Substitutions in an antibody Fv against a dodecin domain-containing protein

Our target is a dodecin domain-containing protein: MPQKTESFSSRHFSQSNPAGPGQDDVPALLRRVADSIEELGQVWIQDLVLHNEVTADGDWFSVTVYFREESE

Our starting Fv, numbered sequentially along each chain, is: VH: QVQLVQSGAEVKKPGASVKVSCKASGYTFTQYIMNWVRQAPGQGLEWMGEIYPGNGDTYYDEKFQGRVTMTRDTSISTAYMELSRLRSDDTAVYYCARHGYDGGKNSYYWGQGTTVTVSS VL: DIQMTQSPSFLSASVGDRVTITCRASQSINKYLAWYQQKPEKAPKRLIYKASSLLSGVPSRFSGSGSGTEFTLTISSLQPEDFATYYCQQFYSIPRTFGQGTKLEIK

Every structure and binding change here is a model's prediction, not a measurement.

We begin with light-chain K50S, whose predicted affinity about equals that of the starting design, our first template. In CDR-L2, Lys50 forms a salt bridge with Glu38 on the target's helix, and serine offers a hydrogen bond instead. That seems an even trade, and the template stays.

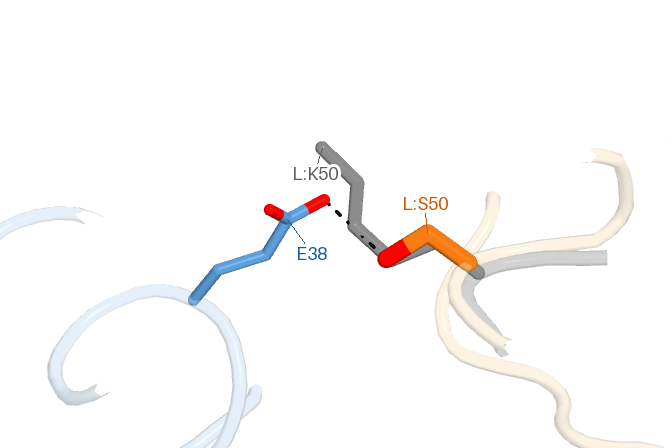
Light-chain K50S beside target Glu38, with the old side chain gray, the new one orange and target residues blue. The close-ups each come from a single predicted structure, whose polar contacts are dashed; the text counts only contacts that most of the models share.

The thing to know about heavy-chain E50L with light-chain I94E is that the pair weakens the predicted interaction. Heavy-chain Glu50 has no steady target contact, while light-chain Ile94 grazes target Arg11 and Glu69. A new glutamate might repel Glu69, but the mutant cannot be placed reliably, so that is conjecture.

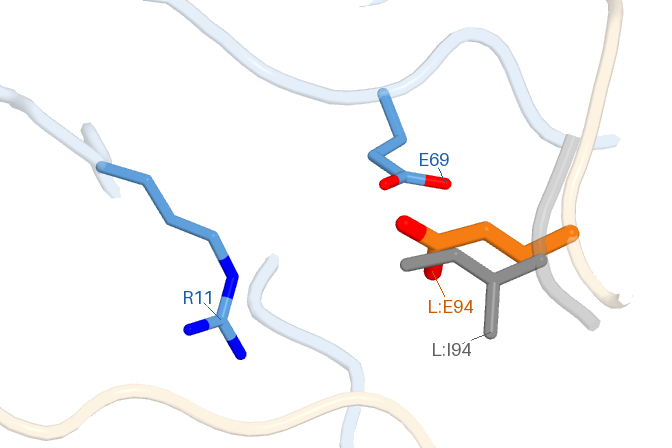
Light-chain I94E with target Arg11 and Glu69.

Heavy-chain Y32K with light-chain F91Y weakens predicted binding. In the template, heavy-chain Tyr32 brushes target Gln15 and Arg32, and light-chain Phe91 rests against target Glu39. Lysine near an arginine may be unfavorable, but the mutant's position is too uncertain to blame either substitution.

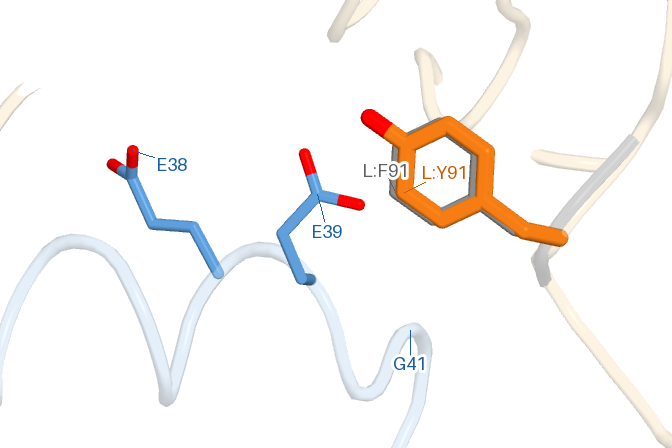
Light-chain F91Y, laid onto the template's pose, with target Glu38, Glu39 and Gly41.

The predicted affinity conferred by heavy-chain Y52F with light-chain I94K far exceeds that of the template. In CDR-H2, Phe52 gives up tyrosine's hydrogen bond to target Arg11 but adds hydrophobic contact with target Phe13 and Leu40. In CDR-L3, Lys94 makes a salt bridge with target Glu69, despite the positive Arg11 nearby. Heavy-chain Asp57 also gains a salt bridge to that arginine. Either substitution could be responsible, and both enter the new template.

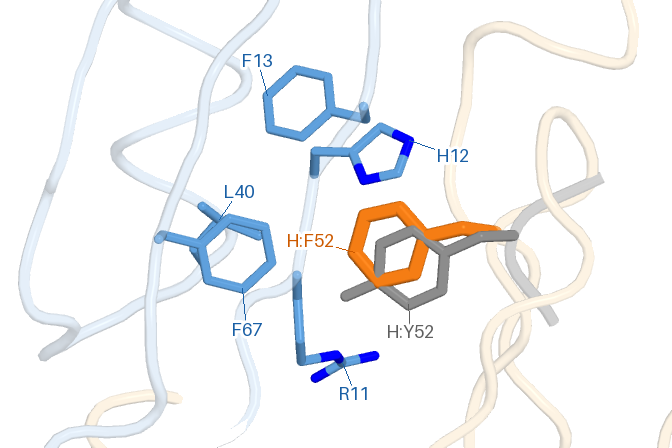
Heavy-chain Y52F with target Arg11, His12, Phe13, Leu40 and Phe67.

What matters about heavy-chain Y101K with light-chain Y92R is that it greatly weakens the modelled interaction. Tyr101 in CDR-H3 lies against Arg31, Arg32 and Asp35 of the target's helix, while light-chain Tyr92 holds target Gln42 through packing and a backbone hydrogen bond. No dependable pose emerges, though losing both rings and bringing lysine near the arginines are plausible costs.

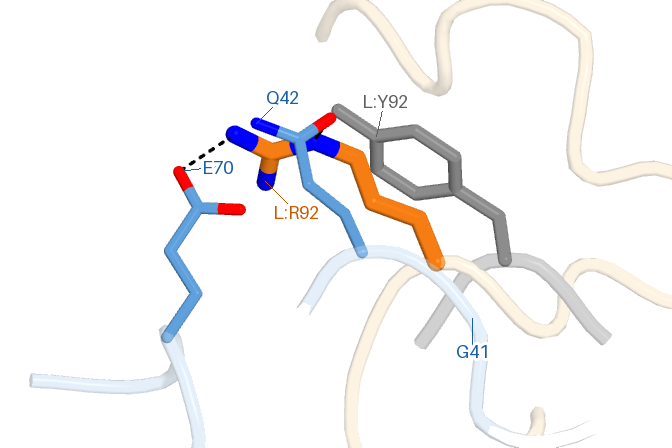
Light-chain Y92R with target Gly41, Gln42 and Glu70.

Heavy-chain Q31D with light-chain F91Y weakens computed binding. In CDR-H1, Asp31 loses glutamine's hydrogen bond to the side chain of target Ser16 and gains a salt bridge with target Arg32. Light-chain Tyr91 meets target Glu39 as phenylalanine did. These contacts do not readily explain the decline.

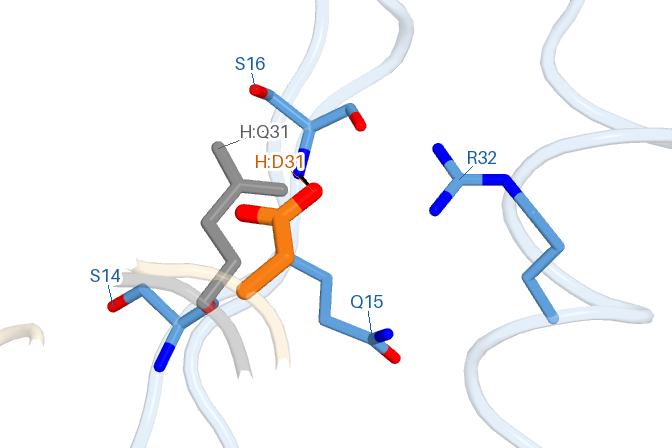
Heavy-chain Q31D with target Ser14, Gln15, Ser16 and Arg32.

With heavy-chain Y32H and light-chain F91Q, predicted affinity trails far behind the template's. Heavy-chain Tyr32 now leans on target Arg32 and hydrogen bonds to it, and light-chain Phe91 covers target Glu39. Smaller polar replacements may supply too little packing surface, although the mutant has no reliable pose to confirm this.

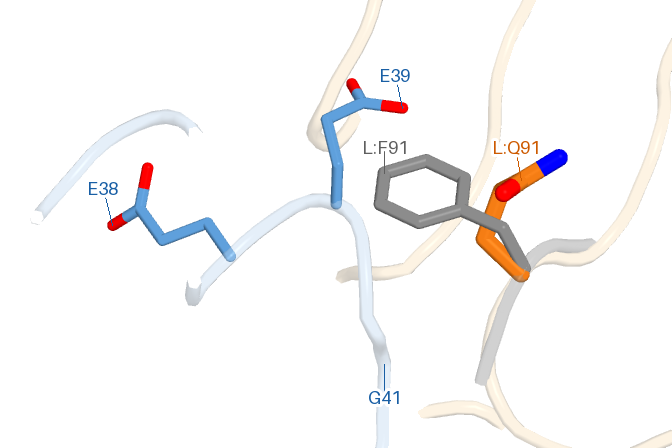
Light-chain F91Q with target Glu38, Glu39 and Gly41.

The thing to know about light-chain Y32T/K94S is that it sharply weakens the predicted interaction. Tyr32 in CDR-L1 sits against target Gly41, and light-chain Lys94 pairs with target Glu69. Neither replacement keeps a steady contact, presumably because both are too short to reach these target loops.

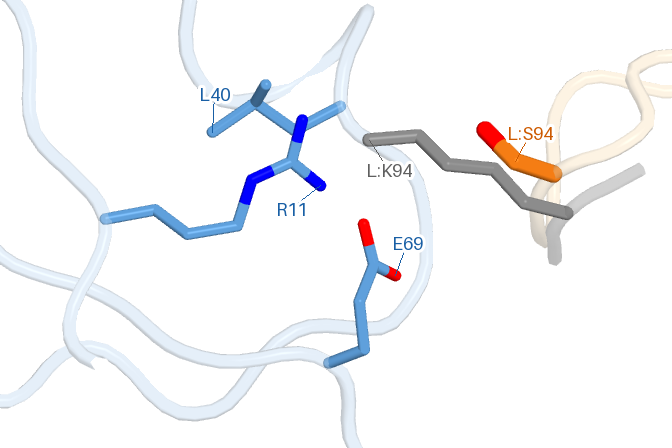
Light-chain K94S with target Arg11, Leu40 and Glu69.

Heavy-chain I33F improves predicted binding. Isoleucine at this CDR-H1 position only skims target Leu40, whereas phenylalanine presses against both Leu40 on the target's helix and Phe13 on its strand. The larger ring probably fills this hydrophobic patch better, outweighing lost hydrogen bonds to target Ser16 and Arg32. Here a lone substitution earns the credit, and the mutant becomes the template.

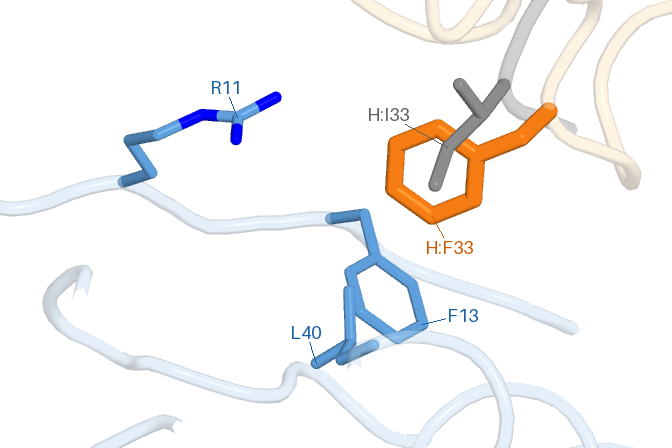
Heavy-chain I33F with target Arg11, Phe13 and Leu40.

The expected affinity with heavy-chain F33G and light-chain K94I falls far below the template's. Glycine removes the ring that meets target Phe13 and Leu40, and isoleucine removes the charge that pairs with target Glu69. Both losses may matter, but the model cannot settle on a placement.

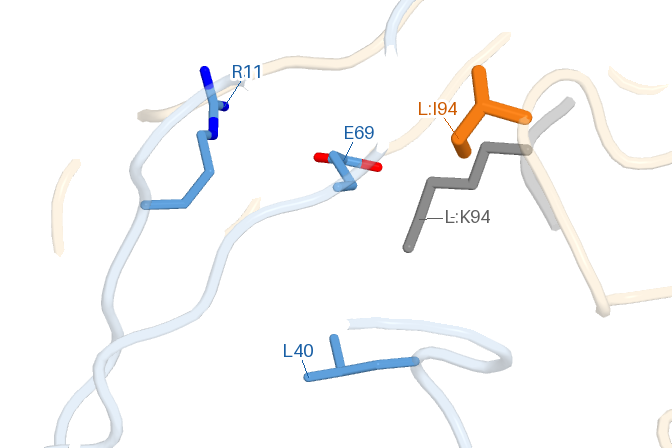
Light-chain K94I with target Arg11, Leu40 and Glu69.

The point about heavy-chain Y108D with light-chain Y92K is that it greatly weakens the computed interaction. Light-chain Lys92 preserves the contacts with target Gln42. Heavy-chain Tyr108 only grazes target Glu39, and aspartate makes no steady contact, yet other CDR-H3 residues lose contacts with target Arg31, Asp35 and Glu39. Perhaps that tyrosine supports the loop's shape, though the pair cannot establish it.

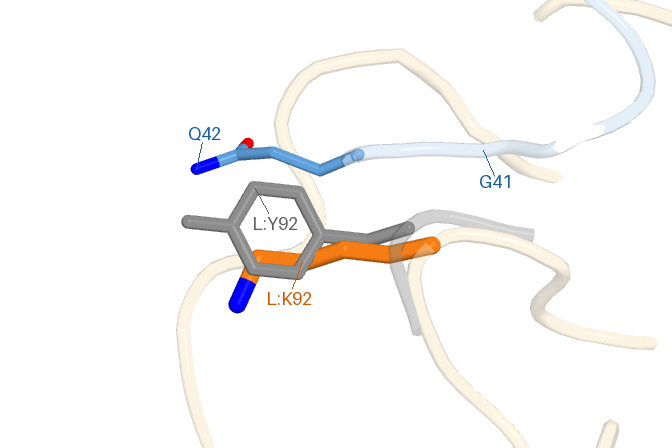
Light-chain Y92K with target Gly41 and Gln42.

Heavy-chain F52Y with light-chain Y49W improves modelled binding. The restored heavy-chain tyrosine stays against target Phe13 and hydrogen bonds to the backbone of target Ser14. In the light-chain framework, Trp49 gives up a hydrogen bond to target Glu38, but its broader ring spans target Asp35 and Glu38. Heavy-chain Phe33 meanwhile shifts from target Leu40 to Phe67. We cannot divide the credit, and both substitutions pass into the template.

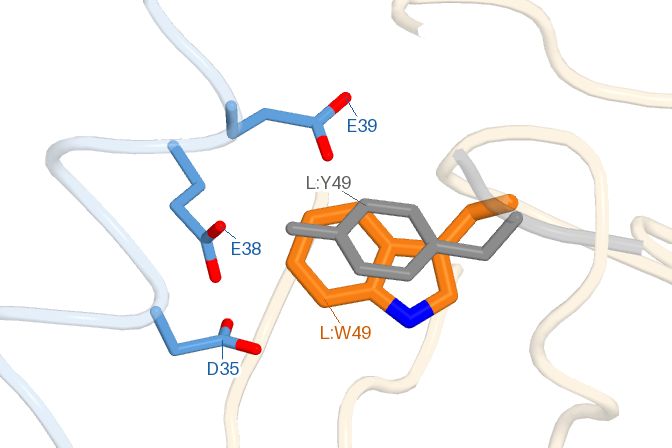
Light-chain Y49W with target Asp35, Glu38 and Glu39.

The predicted affinity conferred by light-chain W49K roughly equals that of the template. Lysine exchanges tryptophan's packing for a salt bridge with target Asp35, suggesting that this acidic stretch accepts either a broad ring or a positive charge. The template keeps tryptophan.

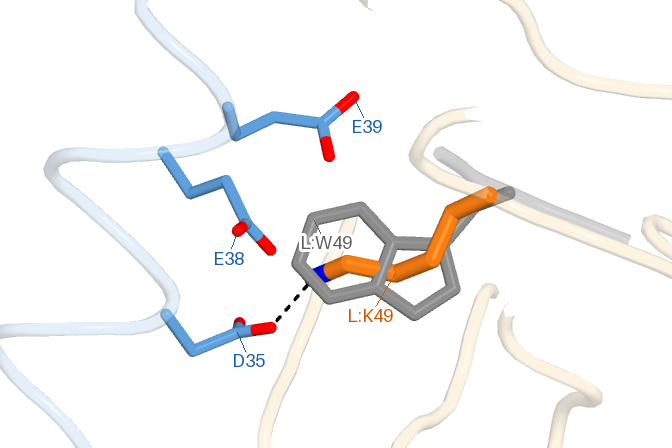
Light-chain W49K with target Asp35, Glu38 and Glu39.

The thing to know about heavy-chain Y101D with light-chain Y32N is that it severely weakens the predicted interaction. Heavy-chain Asp101 gains a salt bridge with target Arg32, but loses the backbone hydrogen bond to it and the packing against target Arg31. Light-chain Asn32 leaves target Gly41 and merely brushes target Glu38. A new charge pair apparently cannot replace what the tyrosines provide together.

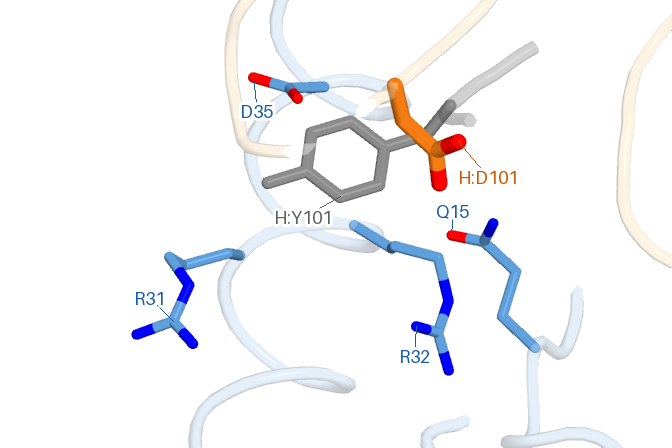
Heavy-chain Y101D with target Gln15, Arg31, Arg32 and Asp35.

Heavy-chain H99Y/N106H has essentially no effect on predicted binding. In CDR-H3, Tyr99 keeps histidine's contact with target Glu39 but lets go of target Ser36, while His106 hydrogen bonds to target Asp35 as asparagine did. Heavy-chain Phe33 regains target Leu40, which may compensate. The template is unchanged.

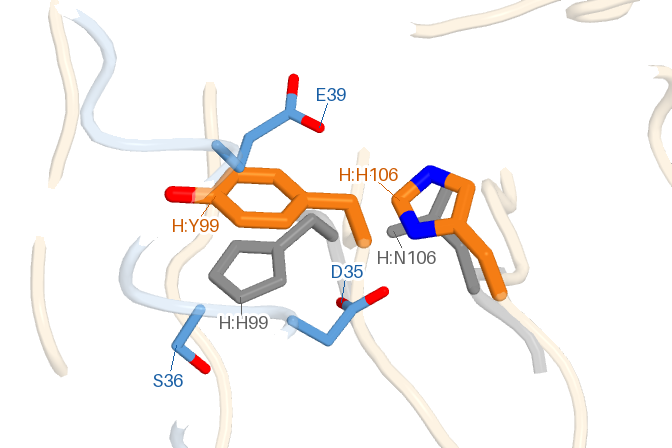
Heavy-chain H99Y/N106H with target Asp35, Ser36 and Glu39.

With heavy-chain Q31D alone, computed affinity about matches the template's. Hydrogen bonds to target Ser16 give way to a salt bridge with target Arg32, and we keep glutamine. This points toward light-chain F91Y as the liability in their earlier pairing, although the template has since changed.

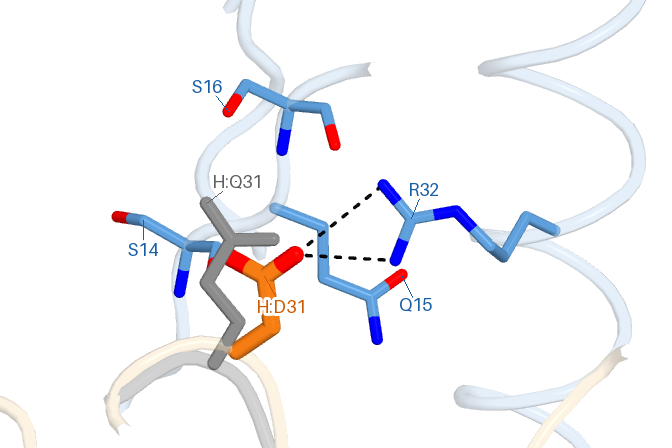
Heavy-chain Q31D with target Ser14, Gln15, Ser16 and Arg32.

What matters about heavy-chain Y108H is that it weakens the modelled interaction. Tyrosine's faint contact with target Glu39 disappears, along with the hydrogen bond from heavy-chain His99 to target Ser36 and the contact between heavy-chain Phe33 and target Phe67. As with aspartate here, the effects spread, suggesting that the tyrosine helps position other binder residues.

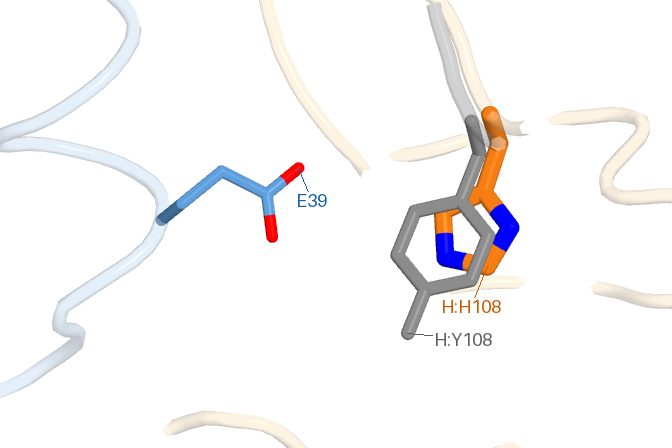
Heavy-chain Y108H with target Glu39.

Heavy-chain Q31D/N106R leaves predicted binding about the same. Heavy-chain Asp31 again trades target Ser16 for Arg32, and heavy-chain Arg106 replaces a hydrogen bond and packing at target Asp35 with a salt bridge. The new charge pairs seem only to offset what is lost, so the template stays.

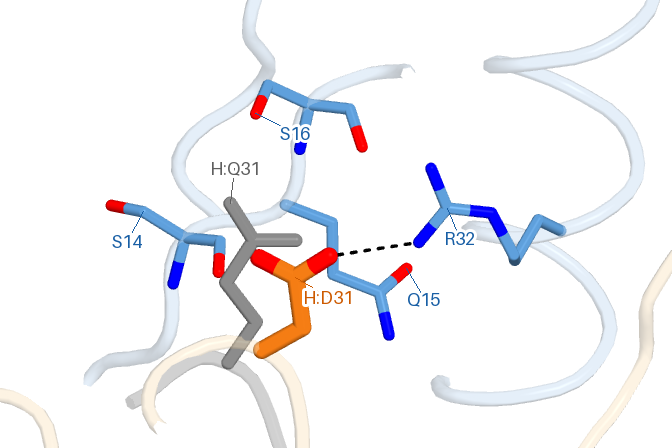
Heavy-chain Q31D with target Ser14, Gln15, Ser16 and Arg32.

The best design overall therefore carries heavy-chain I33F and light-chain Y49W/I94K, with heavy-chain position 52 back at tyrosine. It is predicted to bind far better than the start, with a confidently modelled interface.

Its sequence is: VH: QVQLVQSGAEVKKPGASVKVSCKASGYTFTQYFMNWVRQAPGQGLEWMGEIYPGNGDTYYDEKFQGRVTMTRDTSISTAYMELSRLRSDDTAVYYCARHGYDGGKNSYYWGQGTTVTVSS VL: DIQMTQSPSFLSASVGDRVTITCRASQSINKYLAWYQQKPEKAPKRLIWKASSLLSGVPSRFSGSGSGTEFTLTISSLQPEDFATYYCQQFYSKPRTFGQGTKLEIK

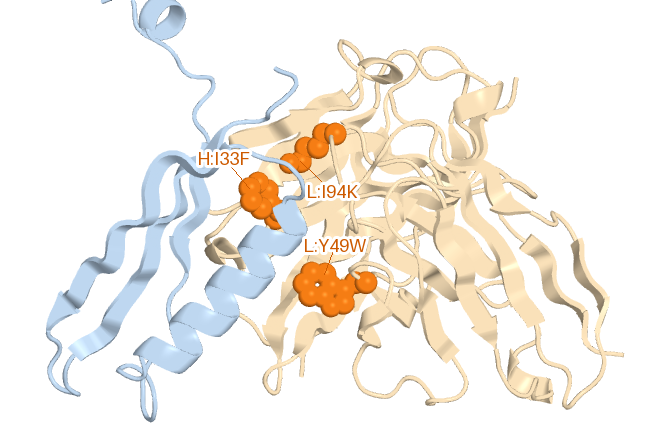
The final complex, with the target pale blue, the binder pale orange and side chains that differ from the start as orange spheres.

So what does this target want? At its hydrophobic patch of Phe13, Leu40 and Phe67, the predictions favor aromatic rings: phenylalanine at heavy-chain 33, with tyrosine or phenylalanine at heavy-chain 52. They favor lysine at light-chain 94 opposite target Glu69, though that position only ever changes alongside another, while heavy-chain Glu50 and Asp57 answer target Arg11.

Along the target's helix and the following loop, they favor keeping heavy-chain Tyr101 and light-chain Tyr32, Phe91 and Tyr92, with heavy-chain Tyr32 nearby, again on evidence from paired substitutions. Light-chain 49 takes tryptophan or lysine, and heavy-chain 31, 99 and 106 and light-chain 50 allow some freedom.

The predictions argue against trading those other rings for small or charged side chains, against adding a hydroxyl at light-chain 91, and against replacing heavy-chain Tyr108 just because it hardly meets the target. And a salt bridge gained at the expense of existing packing or hydrogen bonds should not be expected to strengthen binding.